Q: The target is Enhanced entry protein from Legionellales: MKITVTTIGALISLMLGQPLIAAQVKSAGVLNPHSFIQLAAAKPAAQSGRLFVFDPKRHRWYAYQNGRLIKQGRASGGAYRCPKNKSRSCRTPSGTFRIIRKGPPNCKSTRYPKPHGGARMDYCMCYHAFYCIHGSDHVPNYHASHGCIRVTPADARWLSHNFIQYGTKVVVKSY

The starting minibinder is: DLLDFALKIFSLNPNIDNLTIQFDDGGYMIMIFMASGEEISIDYDKDKKEYEVTFPDEDREEVFKSEKDVLKALKKVLQ

Computed backbone of the complex, before any changes:
């Protein structure tokens, strides 16, 4: 379904004294299927913090700041069947996490390729000992990793420099 | 209509700060942001015609078959 709407800064007064709602709609043309709609209280309470969402069903990530969608992009997570052991699942575990470590532009895996590691994990932003968000040249429309969340190199750079901090909330949705 | 559904959600509780709807070919996702800093999400799958709602308490997930049932569940949690 395509939705084309001009950005509108409208105040909507709901019946029975409900708070005023400002609507902002960012239209997506025929060539941009990832449009969104945002509704916000006209004077919202202080919503603090940054939230990164990985949605495996949509193969996308979303960055929210104070409840506002800032940026989104393609993502590829852990494969349904592990790349080197098809009897096991490598699906990225769902749940709520927080960033515990950030690596450099040339971050490297300590685990892959086995046995010594060394695989590129550019701008690794880790929320678990075994799971990170990182840049990759290979971000297909299917889940292909051992569990990490792959994003494009440009998106990894942006996330690392502009969005992800220690303690940033990370939500991984269910497959 | 989806905008009507979103407005009904927004009306359930004055502590809802923001609501976003992301679309794709398979349905949509609604993110509900609370003043507390918590979020609730609704994933609609248009093929299954199911709503998967994720609540902030231990990421509890429940599946519903209609917007009315989602609204009822949200109203109960947001009291």
């Amino acid at each position: 379904m395509k939705i084309t709407v001009t950005t509108i800064g409208a105040l909507i007064s709901l019946m029975l004294g409900q708070p005023l709602i400002a609507a902002q709609v960012k239209s997506a043309g025929v060539l941009n299927p990832h449009s969104f709609i945002q509704l916000a209280a006209a004077k919202p309470a202080a919503q603090s913090g940054r939230l990164f969402v990985f949605d495996p069903k949509r193969h996308r990530w979303y960055a929210y700041q104070n409840g506002r969608l800032i940026k989104q992009g393609r993502a590829s997570g852990g494969a349904y069947r592990c790349p080197k052991n098809k009897s096991r699942s490598c699906r990225t575990p769902s749940g709520t996490f927080r960033i515990i470590r950030k690596g450099p532009p040339n971050c490297k895996s300590t685990r892959y390729p086995k046995p010594h590691g060394g695989a590129r994990m550019d701008y690794c932003m880790c929320y678990h000992a075994f799971y990170c968000i990182h840049g990759s040249d290979h971000v297909p429309n299917y889940h292909a990793s051992h569990g990490c969340i792959r994003v494009t190199p440009a998106d990894a750079r942006w996330l690392s420099h502009n969005f992800i901090q220690y303690g940033t909330k990370v939500v991984v949705k269910s497959y | 209509d989806l905008l009507d559904f979103a407005l009904k959600i927004f009306s359930l509780n004055p502590n809802i700060d923001n609501l976003t709807i992301q679309f794709d070919d398979g349905g949509y996702m609604i993110m509900i942001f609370m003043a507390s800093g918590e979020e609730i999400s609704i994933d609609y799958d248009k093929d299954k015609k199911e709503y998967e709602v994720t609540f902030p308490d231990e990421d509890r997930e429940e599946v519903f078959k209609s917007e009315k049932d989602v609204l009822k569940a949200l109203k109960k949690v947001l009291q």

A: None of these binders has been made or tested; all structures and binding outcomes are computed predictions.

Q: Binder Gln22 touches target Tyr62 and Leu69 and hydrogen-bonds to Tyr64; binder Asp43 forms salt bridges with target Arg58 and Lys173, near Asp55. Does Gln22Glu/Asp43Glu tend to improve or spoil binding?

A: It tends to spoil predicted binding, so the starting sequence remains the working design. No reliable pose emerges. A charge may be unwelcome beside the target's tyrosines, but either substitution could be responsible.

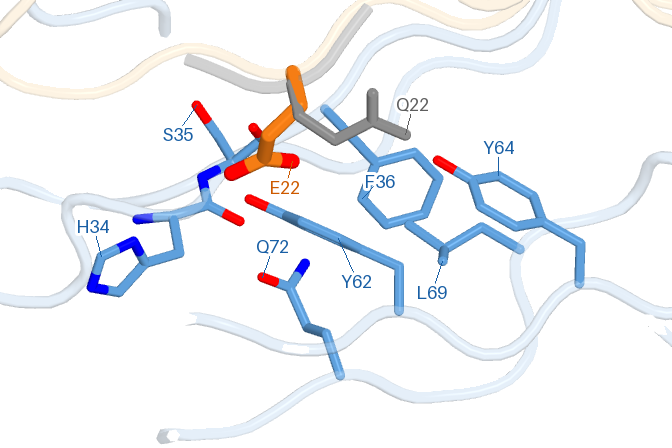
Gln22Glu is overlaid on the earlier pose near target Tyr62, Tyr64 and Leu69, with the old side chain gray, the new orange and the target blue. Only one of the repeated predictions is pictured each time, with dashes for its possible hydrogen bonds; the description keeps to bonds found in a majority of the models.

Q: Binder Asp17 pairs backbones with target Ala41, touches Pro44 and hydrogen-bonds to Ala45. Does Asp17Leu/Gln22His, which also replaces that glutamine, damage the interface?

A: No, binding is predicted to benefit, and this becomes the working design. Leu17 keeps only the backbone pairing, while His22 preserves the glutamine's contacts. Its ring may suit the aromatic surroundings, though the contacts don't explain the gain.

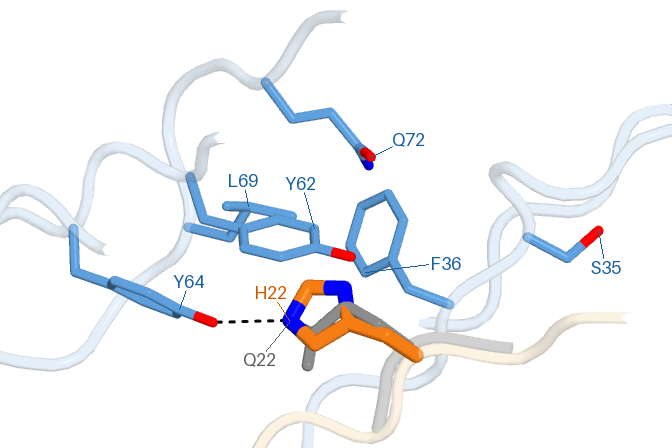
Gln22His is shown with target Tyr62, Tyr64 and Leu69.

Q: Binder Asn18 rests against target Ala40 and Gly67. In the model, does Asn18Ser tighten or loosen the complex?

A: It tightens the modelled complex and is carried forward. Ser18 still touches target Ala40 and now hydrogen-bonds to the Gly67 backbone. A short polar side chain probably fits well this close to the target's main chain.

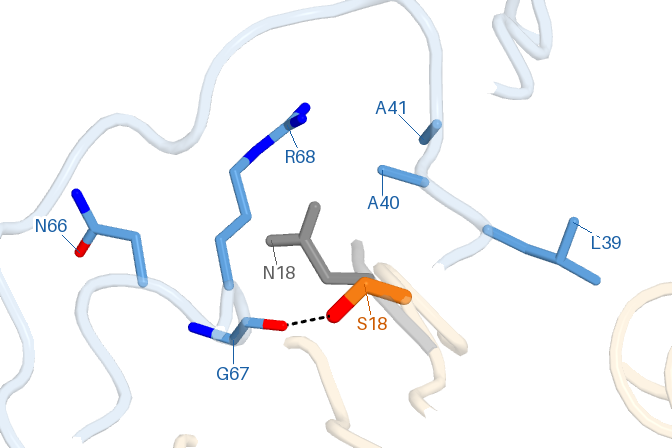
Asn18Ser is shown with target Ala40 and Gly67.

Q: Binder Phe10, on the first helix, contacts target Ile21, Ala40 and Ala41, and binder Ser18 has that new bond. Before I order Phe10Lys/Ser18Asn, does it hurt binding?

A: Yes, predicted binding suffers, so neither is kept. Lys10 only grazes the target, and Asn18 bonds to the backbone of target Asn66 instead of Gly67. Lost hydrophobic packing and the loss of serine probably both contribute.

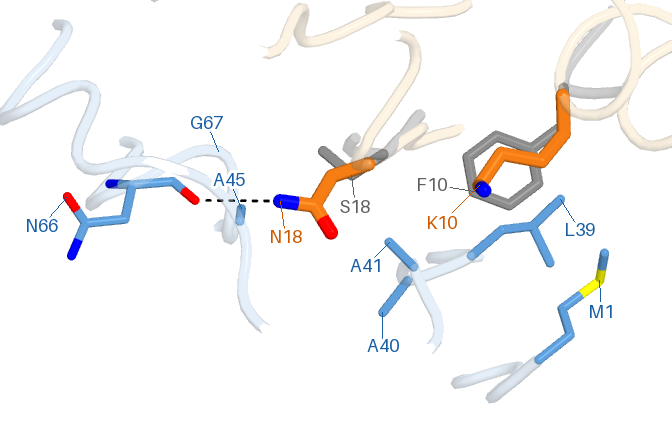
Phe10Lys/Ser18Asn is shown with target Ala40, Ala41, Asn66 and Gly67.

Q: Binder His22 meets target Tyr62, Tyr64 and Leu69, and binder Ser41 hydrogen-bonds to target Lys173. Would His22Val/Ser41Gln improve or spoil binding?

A: It is predicted to spoil it badly, and the working design stands. The candidate has no dependable placement. Valine cannot make histidine's hydrogen bond, and glutamine may be too long at 41, but their effects can't be separated.

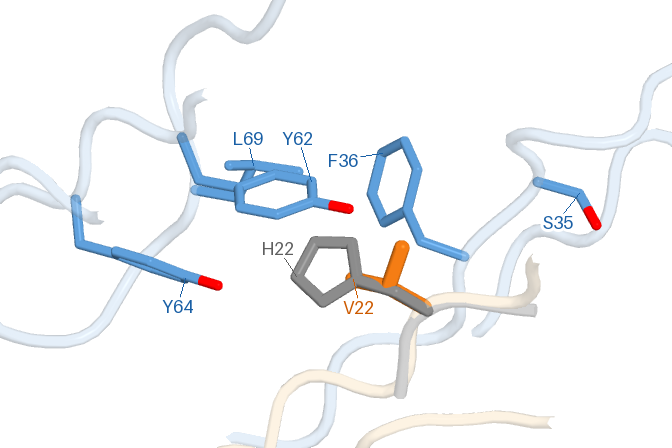
His22Val is overlaid on the earlier pose near target Tyr62, Tyr64 and Leu69.

Q: Binder Thr20, in the first strand, touches target Phe36 and Leu69 and hydrogen-bonds to Gln38; binder Ala35, in a loop, has no lasting contact. Is Thr20Val/Ala35Glu damaging?

A: No, binding is expected to benefit, and both join the working design. Val20 lies against target Gln38 and Tyr64, while Glu35 forms a salt bridge with target Lys43. Either the nonpolar packing or the charge pair could account for the gain.

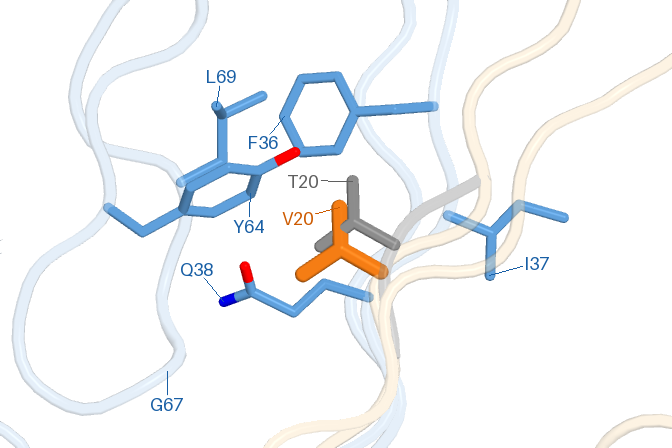
Thr20Val is shown with target Phe36, Gln38 and Tyr64.

Q: Binder Ser18 and His22 hydrogen-bond to target Gly67 and Tyr64, respectively, and binder Glu52 pairs with target Lys57. Does Ser18Ile/His22Asp/Glu52Lys tighten or loosen the complex?

A: It greatly loosens the modelled complex and is dropped. Without a trustworthy pose the cause is uncertain: bulk at 18, an acid at 22 and a positive charge facing target Lys57 are all plausible.

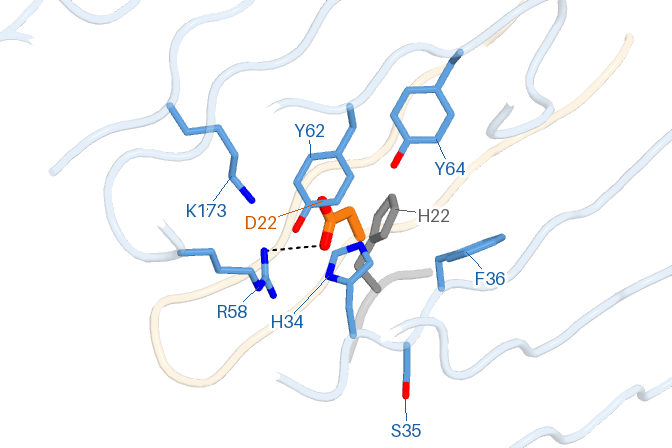
His22Asp is shown with target Phe36, Tyr62 and Tyr64.

Q: In the binder's second strand, Tyr28's backbone bonds to target Arg58, Met29 touches target Tyr62 and Lys173, and Phe33 covers target Leu51, Tyr64 and Gly67. Before Tyr28Asp/Met29Trp/Phe33Tyr goes on the order sheet, does it hurt binding?

A: Yes, predicted binding suffers severely, so none is kept. The new contacts can't be assigned with confidence. Tryptophan's bulk or tyrosine's hydroxyl may disturb the packing, and aspartate may weaken the strand.

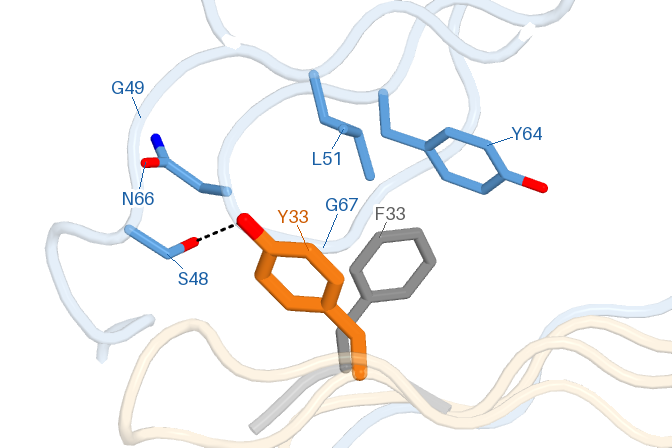
Phe33Tyr is shown with target Leu51, Tyr64 and Gly67.

Q: Binder Leu17 pairs backbones with target Ala41, and binder Tyr28 and Phe33 sit as just described. Does Leu17Phe/Tyr28Trp/Phe33Met tend to improve or spoil binding?

A: It tends to spoil it in the prediction, and the working design stays. Phe17 adds contacts with target Ala45, Asn66 and Gly67, and Trp28 keeps the backbone bond, but Met33 misses target Leu51. That loss may outweigh the added packing.

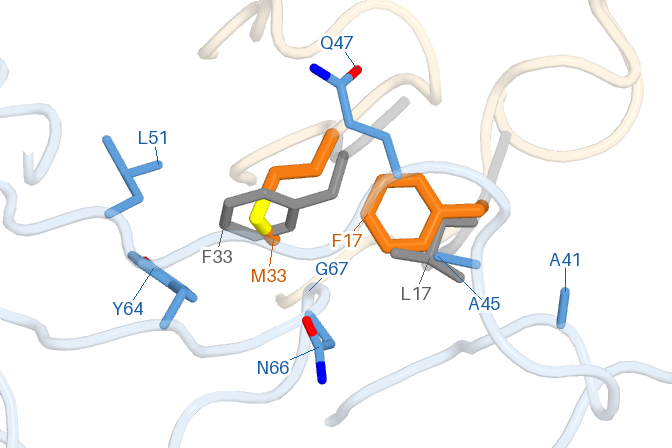
Leu17Phe and Phe33Met are shown with target Ala45, Leu51, Tyr64 and Gly67.

Q: Binder Phe23 pairs backbones with target Ser35 and leans on Phe36 and Ile37; binder Pro56, in a loop, has no consistent partner. Does Phe23Pro/Pro56Leu damage the interface?

A: No, predicted binding holds about level, though the candidate isn't adopted. Pro23 loses the backbone bond and only brushes the target. Leu56 reaches target Val171 and bonds through its backbone to Thr96, while binder Asp59 loses target Gly95 and Thr96. Gains and losses may cancel.

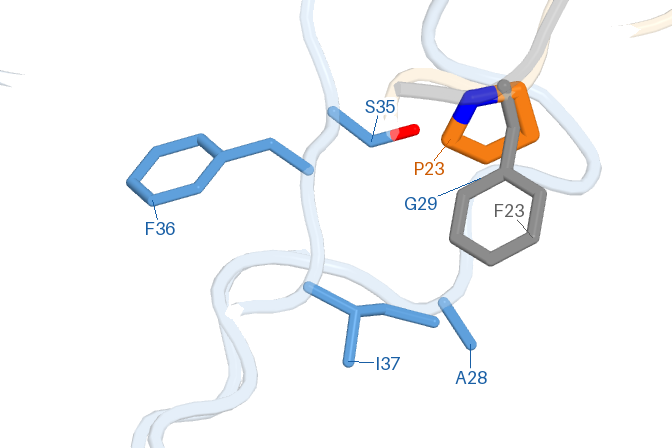
Phe23Pro is shown with target Ser35, Phe36 and Ile37.

Q: Binder Ala6 grazes target Leu39, binder Phe10 contacts target Ile21 and Leu39 through Ala41, and binder Phe23 still pairs with target Ser35. Does Ala6Gly/Phe10Leu/Phe23Pro tighten or loosen the complex?

A: It tightens the computed complex and becomes the working design. Gly6 and Pro23 make little contact, while Leu10 sits on target Leu39 and Ala40. Binder Leu7 and Leu19 regain target Leu39, and binder Ile21 regains target Ile37. Smaller helix residues may let their neighbours settle closer, though similar contacts return in other candidates without a gain.

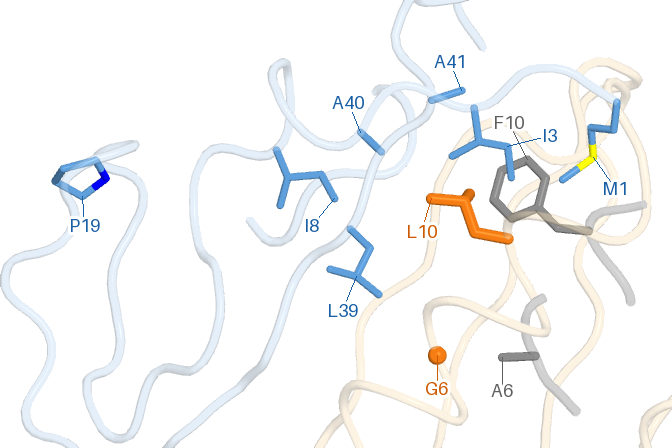
Phe10Leu and Ala6Gly are shown with target Leu39, Ala40 and Ala41.

Q: Neither binder Pro56 nor the binder's terminal Gln79 has a stable target contact. Before I order Pro56Leu/Gln79Asn, does it hurt binding?

A: Yes, binding is predicted to suffer, and both are dropped. Asn79 stays free. Leu56 again reaches target Thr96 and Val171, while binder Asp59 loses target Gly95 and its bond to the Thr96 backbone. Disturbing that loop may be the cost, although Pro56Leu is tolerated in the earlier candidate.

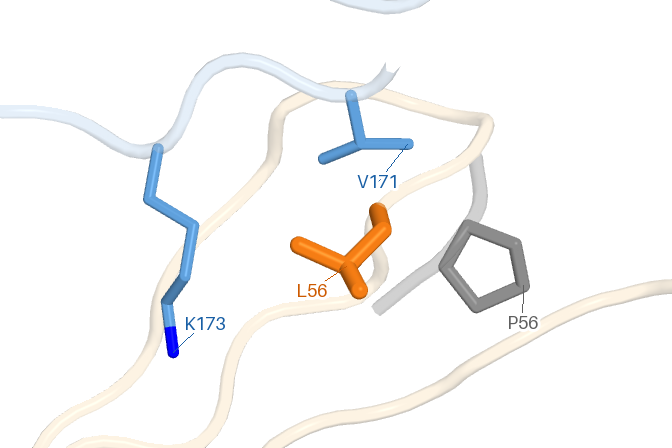
Pro56Leu is shown near target Val171 and Lys173, with the old binder overlaid on the new pose.

Q: Binder Ser18 meets target Ala40 and Gly67, and binder Phe33 covers target Leu51, Tyr64 and Gly67. Would Ser18Leu/Phe33Tyr improve or spoil binding?

A: It sharply spoils predicted binding, leaving the working design unchanged. No convincing pose appears. Both positions border target Gly67, so larger side chains may crowd it, but neither substitution is isolated.

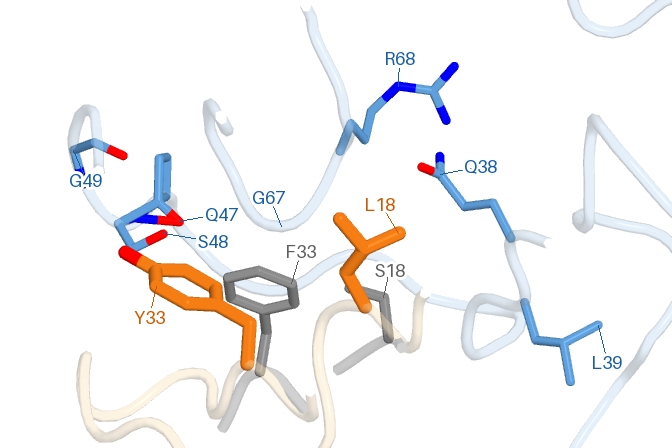
Ser18Leu/Phe33Tyr is overlaid on the earlier pose near target Gln38, Gly49 and Gly67.

Q: Binder Leu3 touches target Leu39, and binder Glu61 hydrogen-bonds to target Ser174. Does Leu3Met/Glu61Arg harm the interface?

A: No, binding is expected to stay about the same, and the working design stands. Met3 touches target Ile37 as well as Leu39, while Arg61 rests on target Ser174 without the bond. Both positions seem tolerant, unless the effects offset each other.

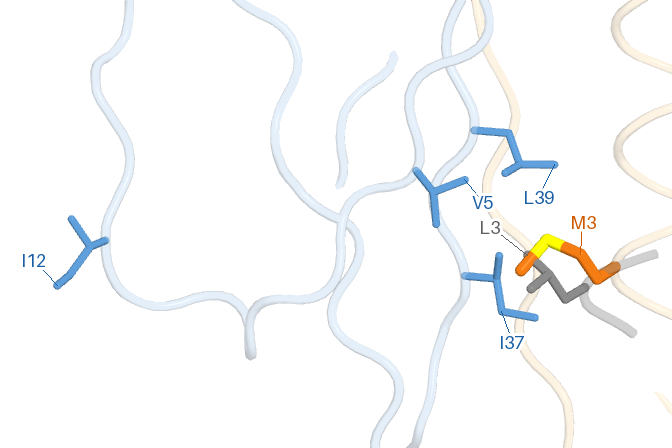
Leu3Met is shown with target Ile37 and Leu39.

Q: Binder Leu19 meets target Leu39 through both backbone bonding and packing, and binder Glu52 pairs with target Lys57. Binder Gln79 remains free. Does Leu19Val/Glu52Thr/Gln79Asn tighten or loosen the complex?

A: Neither; modelled binding is about unchanged, and nothing is carried forward. Val19 keeps the backbone bond but loses the packing, and Thr52 and Asn79 have no steady partner. The salt bridge therefore appears dispensable.

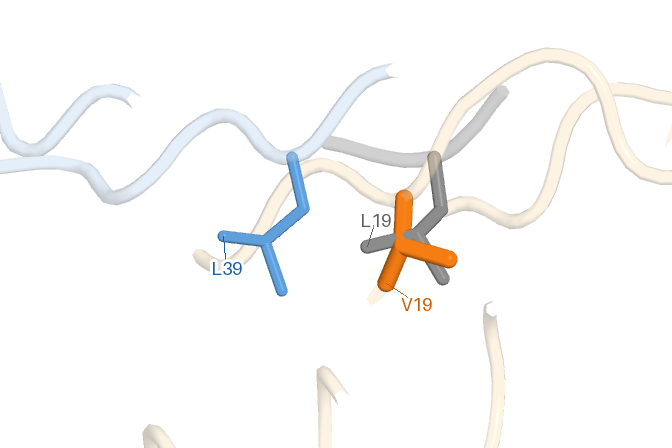
Leu19Val is shown with target Leu39.

Q: Which design is best overall?

A: The one carrying Ala6Gly/Phe10Leu/Asp17Leu/Asn18Ser/Thr20Val/Gln22His/Phe23Pro/Ala35Glu, which has a confidently modelled interface and far better predicted binding than the start: DLLDFGLKILSLNPNILSLVIHPDDGGYMIMIFMESGEEISIDYDKDKKEYEVTFPDEDREEVFKSEKDVLKALKKVLQ

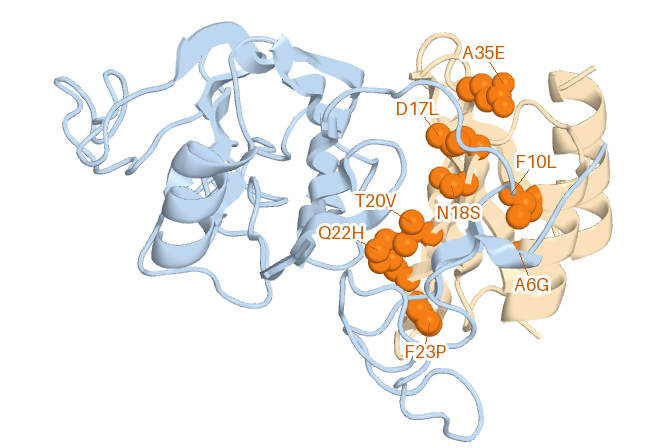
The whole final complex shows the target in pale blue, the binder in pale orange and the substituted side chains as orange spheres.

Q: What does this target want from a binder?

A: The predictions favor a strand whose positions 17, 19 and 21 pair backbones with target Ala41, Leu39 and Ile37, backed by nonpolar helix residues at 3, 7 and 10 around target Leu39. In the binder they favor small, polar serine at 18, the only substitution assessed alone, with valine at 20, hydrogen-bonding histidine at 22 and phenylalanine at 33 surrounding target Tyr64. Binder acids at 24, 39 and 43 face target Arg58, Lys169 and Lys173, and binder Asp59 holds target Thr96, though their individual worth is unknown.

Judging from combined substitutions, the predictions disfavor lysine at binder position 10, bulky residues at 18, acids or valine at 22, and tyrosine or methionine at 33.